Fitting a nanobody to the loop face of reactive intermediate/imine deaminase

The surface covered here is made entirely of loops. It offers a binder three things: acidic side chains that attract positive charge, a greasy stretch with an exposed tyrosine and methionine, and open backbone that can take hydrogen bonds. The target is reactive intermediate/imine deaminase, from a family known for clearing reactive enamine and imine intermediates. The binder is a nanobody, and its residues are numbered straight along the chain, not by an antibody scheme. Structures and outcomes alike are computed: each result below is a forecast of how binding changes, and nobody has measured it.

Target sequence: MSRQVIHTENAPAAIGTYSQAILVDNTLYLSGQIGLDPYSMELVEGIEAQIRRVFDNLKAVCEAAGGSLADIAKLNIFLTDLSNFQLVNQIMGEYFAQPYPARAALGVASLPKGALVEMDGIVIINQ
Starting nanobody: QVQLQESGGGLVQAGGSLRLSCAASGYSVSDLKHGWYRQAPGKEREFVAAIRRSGGTRYADSVKGRFTISRDNAKNTVYLQMNSLKPEDTAVYYCAAFDYRGGGGEYWGQGTQVTVSS

This is the structural model for those sequences.
């Protein structure tokens, strides 16, 4: 069983006691991503921009592990306002094709840095 | 221990130039991403410029073409060359470093004042 830390400059730096992702054999465990710009390390403004930035950040981490968004098996979505879930569905259509990942969506009281959305997931590489 | 110290701020007339320095200690500047940020009175801190470990750079639209971020590995220093300065560039300028390797940190200097008079 191999265990590898995954990191890339194309996603926000992992500030704190975590890695951007951990790859164990062919299973990639993604840390949660919020809408931080990887260059500025600032949260982008607005829910639509944050959703897109989250998907771009997850994509970059998947690619650093040799995969893609299409390899995500499970996606967890955390929103401070669940009324935005339909916008997540709309934007997911731009980033994913069928078959879509398994998914959960939850409303939460707050997210780091005042983010409106966070997502994490599990990816199976080399499918 | 990672430390960052800005210098080179001051008063300058509009149209003038300044070079800010960010002296780093406790690490090599080639190992981390660096950025310059600024905060004007009564405003939120905003992004100015970044340089990646790989050397790639990015600039805020408001400074693009006028400001240049660079680093000198021998002096372990990151620079911000600011040309064609405008009164709206008046702010406290902060240097930051970000560790992209797992368990990484975020490090900030104390800031240096830049004042651009009309």
């Amino acid at each position: 069983m191999s265990r590898q830390v995954i990191h890339t400059e194309n996603a926000p730096a992992a500030i704190g006691t975590y890695s951007q992702a951990i790859l164990v054999d062919n299973t990639l465990y993604l840390s949660g991503q919020i809408g931080l710009d990887p260059y500025s390390m600032e949260l982008v403004e607005g829910i639509e921009a944050q959703i897109r930035r989250v998907f771009d950040n997850l994509k970059a981490v998947c690619e650093a592990a040799g995969g893609s968004l299409a390899d995500i098996a499970k996606l967890n979505i955390f929103l401070t306002d669940l009324s935005n879930f339909q916008l997540v569905n709309q934007i997911m259509g731009e980033y994913f094709a069928q078959p879509y990942p398994a998914r959960a969506a939850l409303g939460v009281a707050s997210l780091p840095k005042g983010a409106l959305v966070e997502m994490d997931g599990i990816v199976i590489i080399n499918q | 221990q990672v430390q960052l110290q800005e210098s080179g701020g001051g008063l300058v007339q509009a149209g003038g130039s300044l070079r800010l320095s960010c002296a780093a200690s406790g690490y090599s500047v080639s190992d981390l991403k660096h950025g310059w940020y600024r905060q004007a009175p009564g405003k939120e801190r905003e992004f100015v410029a970044a340089i990646r470990r790989s050397g790639g750079t990015r600039y805020a639209d408001s400074v693009k073409g006028r400001f240049t971020i660079s680093r000198d590995n021998a002096k372990n220093t990151v620079y911000l060359q600011m040309n064609s300065l405008k009164p709206e560039d008046t702010a406290v300028y902060y240097c930051a470093a970000f560790d992209y390797r797992g368990g990484g940190g975020e490090y900030w200097g104390q800031g240096t004042q830049v004042t651009v008079s009309s």

On the target, the acidic side chains are E9 and D37, the greasy stretch includes I15, Y39 and M41, and the open backbone includes S40 and G16. In the starting nanobody, CDR2 handles the charge: R58 forms a salt bridge with D37, R53 forms one with E9, and R52 hydrogen-bonds to N10 and Y39. CDR3 lays F98 against I15 and M41 and Y100 against E9 and A13, while G104 pairs backbone to backbone with G16. From the framework, Y37 hydrogen-bonds to the backbone of S40. This nanobody is the first reference, and each design is compared with the best so far.

The first design combines G56→L/R58→M/F98→W/Y100→T. In the reference, G56 only grazes Y39, R58 bridges to D37 and lies on Y39, F98 sits on I15 and M41, and Y100 covers E9 and A13. The design is far less likely to bind, by the model, and the reference stays. The model no longer places the nanobody with confidence, so there are no new contacts to read. Methionine has no charge to offer D37, which may contribute, but four swaps came together and none can be singled out.

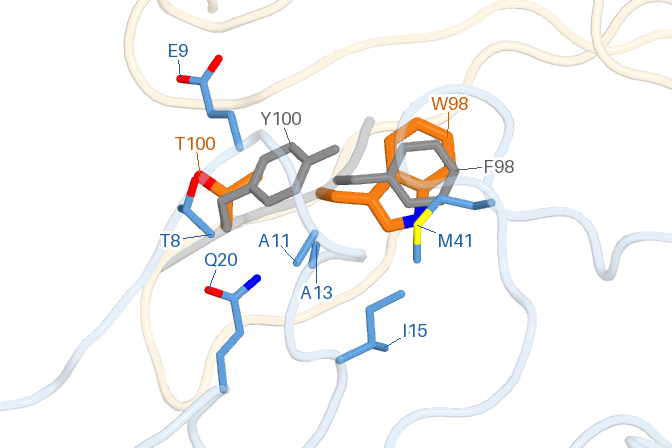
Y100→T and F98→W near target residues E9, A13, I15 and M41, with the old side chains gray, the new ones orange and the target blue. These views use one predicted model apiece and draw its polar contacts as dashes; the discussion ignores those that don't recur across predictions.

The next design pairs K33→M with F98→W. K33, in CDR1, lightly touches P38, Y39 and M41; F98 has the contacts already described. The pair is predicted to be neutral, and the reference stays. M33 still brushes P38 and Y39, and W98 keeps I15 and M41 while adding A13. One large aromatic replacing another probably preserves the greasy contact, though the extra reach brings no predicted gain.

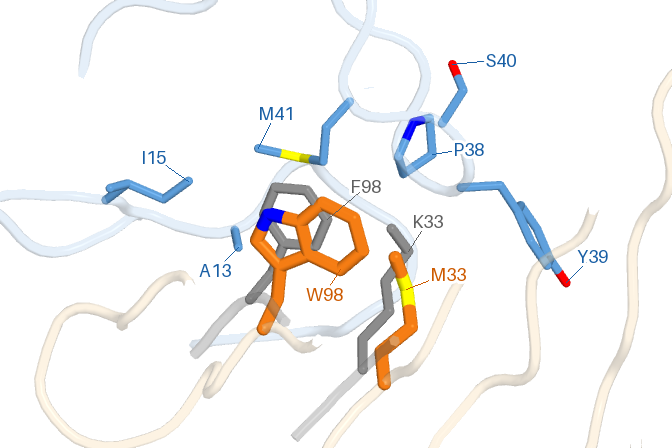
F98→W and K33→M beside target residues A13, I15, Y39 and M41.

R58→I/G102→S comes next. R58 holds the salt bridge to D37 and packs against Y39, while G102, in CDR3, just grazes Y18 and S19. By the model this design is far less likely to bind, so the reference is unchanged. Confidence in the placement is lost again. Isoleucine cannot pair with an acid, a plausible part of the cause, but the glycine swap is not separated from it.

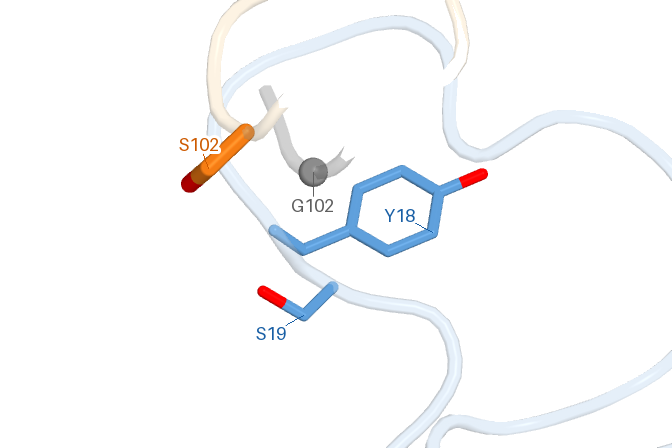
G102→S facing target residues Y18 and S19.

Two CDR2 arginines change in R52→K/R58→K. R52 packs on E9 and Y39 and hydrogen-bonds to N10 and Y39; R58 makes its salt bridge to D37 and rests on Y39. The design is more likely to bind, by the model, and becomes the new reference. K52 keeps its packing and the bond to N10 but gives up the one to Y39, and K58 keeps both of its contacts. Lysine preserves the positive charge, which fits the acidic surroundings; the contacts do not show why it should be better than arginine.

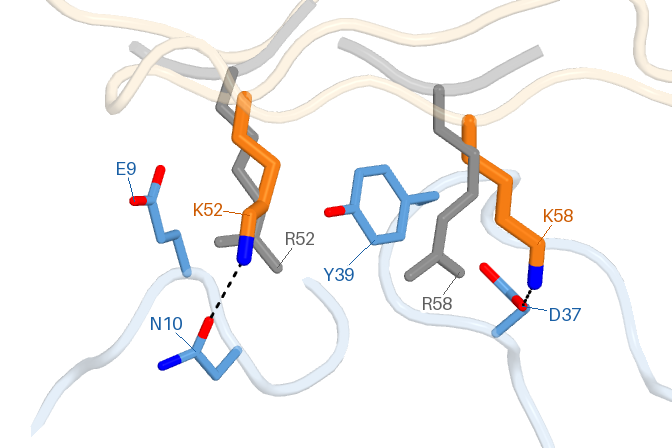
R52→K and R58→K near target residues E9, N10, D37 and Y39.

Y100→R/G104→A tests CDR3. In the current reference Y100 packs on T8, E9 and A13, and G104 shares its backbone pairing with G16. The pair is predicted to be strongly deleterious, and the reference holds. No confident placement remains, so the loss cannot be traced to a contact. Arginine could in principle suit E9, so charge matching alone evidently does not rescue this combination.

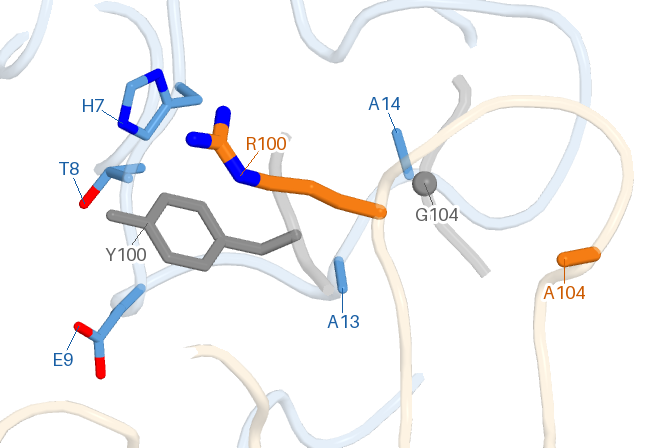
Y100→R and G104→A near target residues T8, E9, A13 and A14.

Four swaps follow together: K33→L/G56→S/F98→Y/D99→E. K33 hydrogen-bonds to the backbone of P38, G56 grazes Y39, F98 packs on M41, and D99 lightly touches A13, A14 and I15. This design is far more likely to bind, by the model, and is carried forward as the reference. L33 and S56 now both pack on Y39, Y98 reaches I15 as well as M41, and E99 touches what D99 did. Elsewhere, K52 gains a hydrogen bond to the backbone of E9. Fuller cover of the greasy stretch is a reasonable explanation, but the credit belongs to the set.

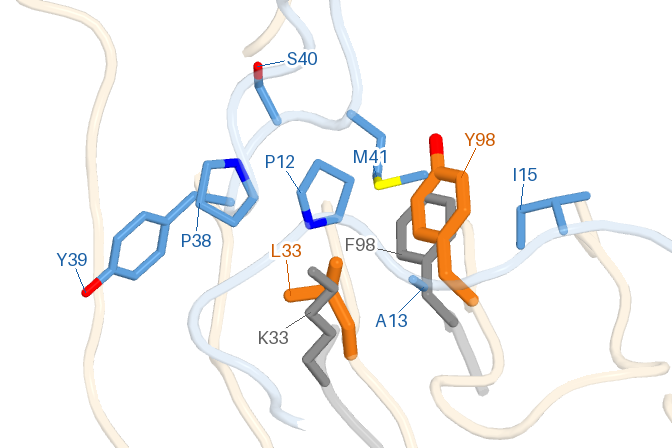
K33→L and F98→Y against target residues I15, P38, Y39 and M41.

In R53→Y/G104→I, R53 starts with a hydrogen bond from its own backbone to E9, and G104 lightly touches A14, I15 and G16. The design is far less likely to bind, by the model; the reference stands. Y53 keeps the backbone bond and adds packing on E9, while I104 touches only G16. A bulky side chain in place of glycine may disturb the close approach there, though the tyrosine swap could also contribute.

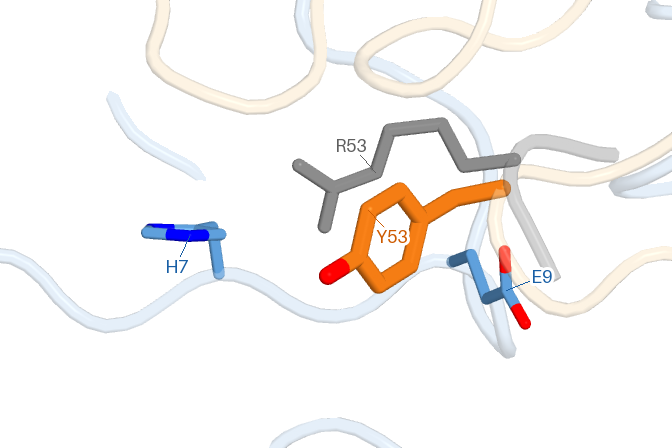
R53→Y near target residues H7 and E9.

G103→L/E106→L puts leucine at two CDR3 positions. G103 pairs backbone to backbone with G16, and E106 packs on I15. The result is predicted to be deleterious, and the reference is kept. L103 loses the pairing and merely grazes G16, and L106 barely meets I15. Y100 also shifts from E9 and A13 to H7, R101 lets go of H7, and K58 adds packing on D37. The lost backbone pairing is a likely contributor, but the two swaps are not separated.

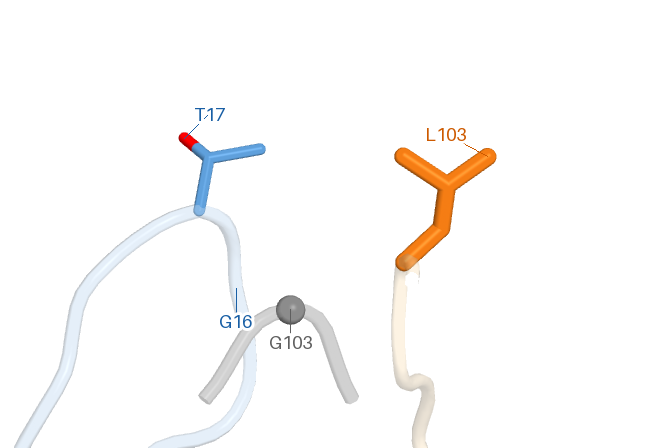
G103→L beside target residues G16 and T17.

L32→Y/R101→S changes one residue in CDR1 and one in CDR3. L32 has no steady contact with the target, whereas R101 packs on H7 and hydrogen-bonds to it. The design is predicted to be beneficial and becomes the reference. Y32 still makes no steady contact, and S101 only brushes A14. The interface has lost contacts, so they do not explain the gain, and neither swap can claim it.

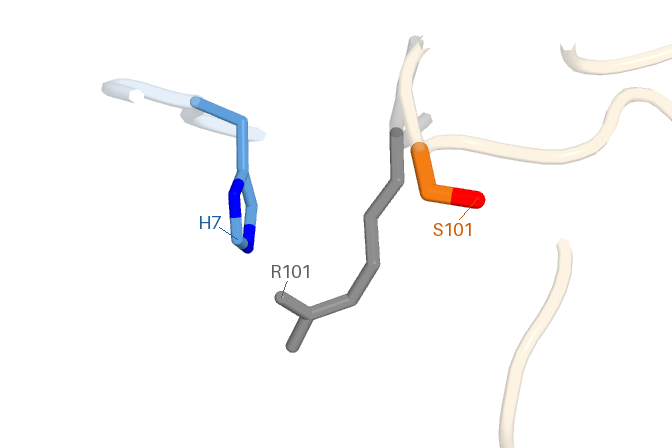
R101→S near target residue H7.

The next pair is K52→L/Y98→F. K52 hydrogen-bonds to N10 and to the backbone of E9 and packs on E9 and Y39; Y98 packs on I15 and M41. Together they are less likely to bind, by the model, so the reference remains. L52 keeps the packing but loses both hydrogen bonds, F98 keeps its two neighbors, and Y100 adds packing on H7. Leucine's lack of a polar group probably matters, although the tyrosine's lost hydroxyl cannot be excluded.

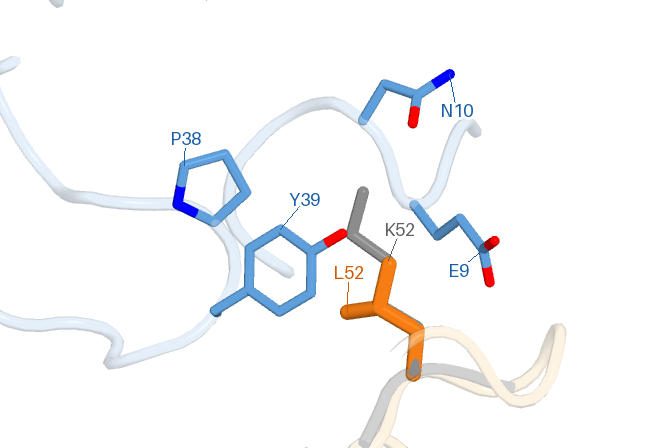
K52→L near target residues E9, N10 and Y39.

K58→E/G103→E brings in two acids. K58 bridges to D37 and packs on Y39, and G103 holds its backbone pairing with G16. The design is predicted to be strongly deleterious, leaving the reference in place. E58 still lies on Y39, but the salt bridge is gone; E103 only grazes G16. L33 also comes off Y39, while Y100 picks up H7. Setting one negative charge near another at D37 is likely unfavorable, with the lost pairing a second candidate.

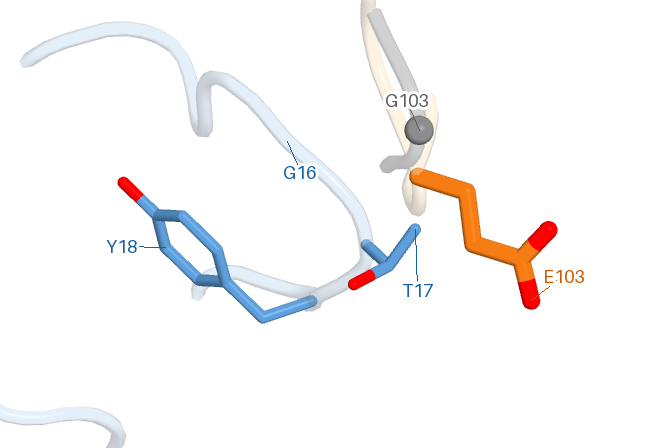
G103→E near target residues G16, T17 and Y18.

L33→W/A50→V/T57→M/G102→L enlarges four side chains. L33 packs on Y39 and M41, A50 on Y39, T57 grazes Y39, and G102 lightly touches G16 and Y18. By the model, the set is far less likely to bind, and the reference does not move. The placement is no longer confident. Too much bulk is a fair suspicion, but which swap matters is unknown.

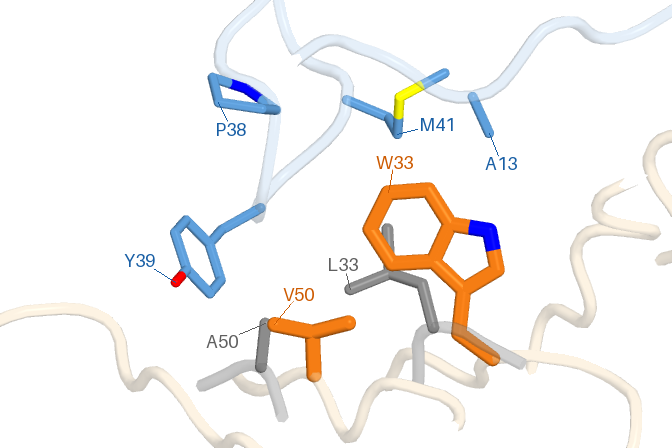
L33→W and A50→V near target residues P38, Y39 and M41.

L33→K/K58→R restores two starting residues. L33 packs on Y39 and M41; K58 has its salt bridge to D37 and its packing on Y39. The pair is far less likely to bind, by the model, so the reference stays. K33 hydrogen-bonds to the backbone of P38 and keeps M41 but leaves Y39, while R58 retains both K58 contacts. R53 regains a salt bridge with E9 and packs on it, and F47 gains a backbone bond to E42; S54 loses its side-chain bond to E9, and S56 its packing on Y39. Less greasy cover of Y39 may contribute, yet the size of the drop is not explained.

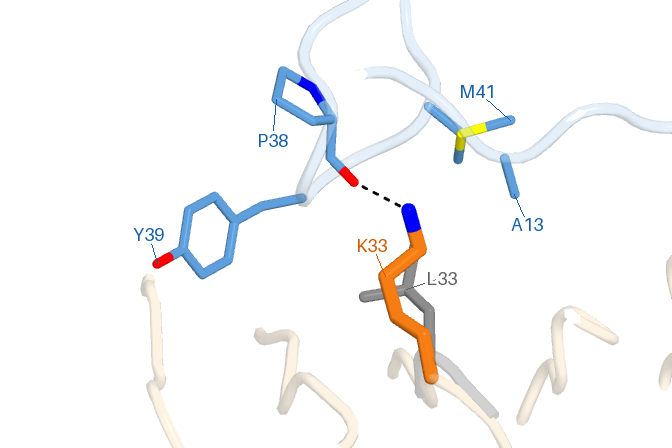
L33→K near target residues P38, Y39 and M41.

In L33→I/S54→H/E99→G/S101→N, L33 covers Y39 and M41, S54 hydrogen-bonds to E9 through both backbone and side chain, E99 lightly touches A13, A14 and I15, and S101 grazes A14. The set is predicted to be strongly deleterious, and the reference is retained. I33 only skims E9 and P38, H54 merely touches E9, G99 loses I15, and N101 has no steady contact. S56 leaves Y39, though R53 gains packing and a salt bridge with E9 and Y100 packs on T8. Weaker cover of Y39 and the lost S54 bonds are both plausible causes.

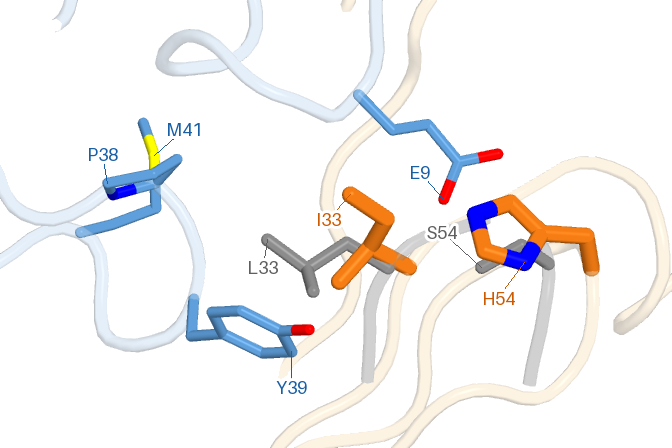
L33→I and S54→H near target residues E9, P38, Y39 and M41.

The last design is L33→K/Y98→W/Y100→L/G102→A. L33 packs on Y39 and M41, Y98 on I15 and M41, and Y100 on E9; G102 lightly touches G16 and Y18. It is far less likely to bind, by the model, and the reference stands. K33 bonds to the backbone of P38 and keeps M41 but not Y39. W98 holds both neighbors, L100 adds A13 to E9, A102 grazes Y18 and S19, and R53 packs on E9. Swapping a greasy residue for a charged one beside Y39 may hurt, but four changes are tangled together.

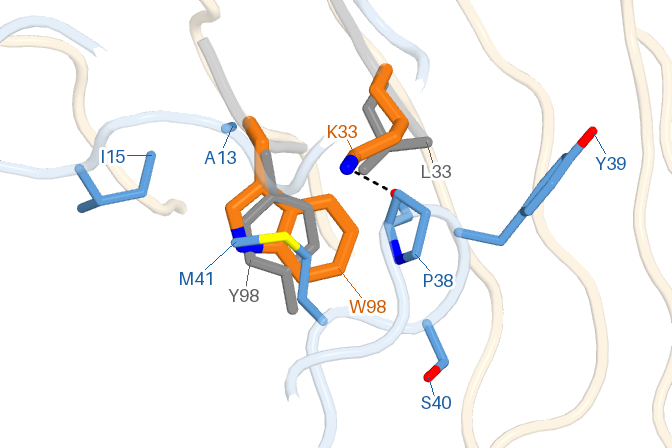
Y98→W and L33→K near target residues I15, P38, Y39 and M41.

The best design is therefore the reference set by L32→Y/R101→S, which also carries the two earlier sets of accepted swaps. It is predicted to bind far better than the starting nanobody.

Final nanobody: QVQLQESGGGLVQAGGSLRLSCAASGYSVSDYLHGWYRQAPGKEREFVAAIKRSGSTKYADSVKGRFTISRDNAKNTVYLQMNSLKPEDTAVYYCAAYEYSGGGGEYWGQGTQVTVSS

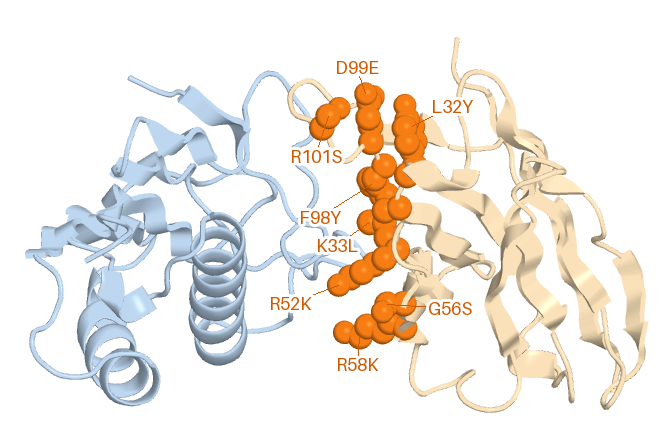
The whole final complex, with the target pale blue, the nanobody pale orange and the side chains that differ from the start shown as orange spheres.

What this target wants, as far as the predictions go, is a positively charged CDR2, a greasy patch beside it and a slim CDR3 turn. At position 58 they favor lysine, which bridges to D37; designs with an uncharged or acidic residue there all do much worse, always alongside other swaps. Arginine also makes the bridge, so lysine's edge is unproven. At 52, lysine reaches E9 and N10, and leucine loses those hydrogen bonds. S54 adds bonds to E9.

Position 33 favors leucine against Y39 and M41; every later design that replaces it with tryptophan, isoleucine or lysine falls sharply, though never as a lone swap. Position 98 needs a large aromatic to cover I15 and M41, with tyrosine in the best design and no clear ranking among aromatics. Keep Y100, since threonine, arginine and leucine appear only in designs that fall sharply. Keep glycine at 102, 103 and 104 too: every design that adds a side chain there does worse, and 103 and 104 pair with the backbone of G16. Avoid acid near D37, and avoid trading this greasy or backbone contact for extra charge or bulk. Since most swaps were made in groups, these are leanings to test one at a time, not settled rules.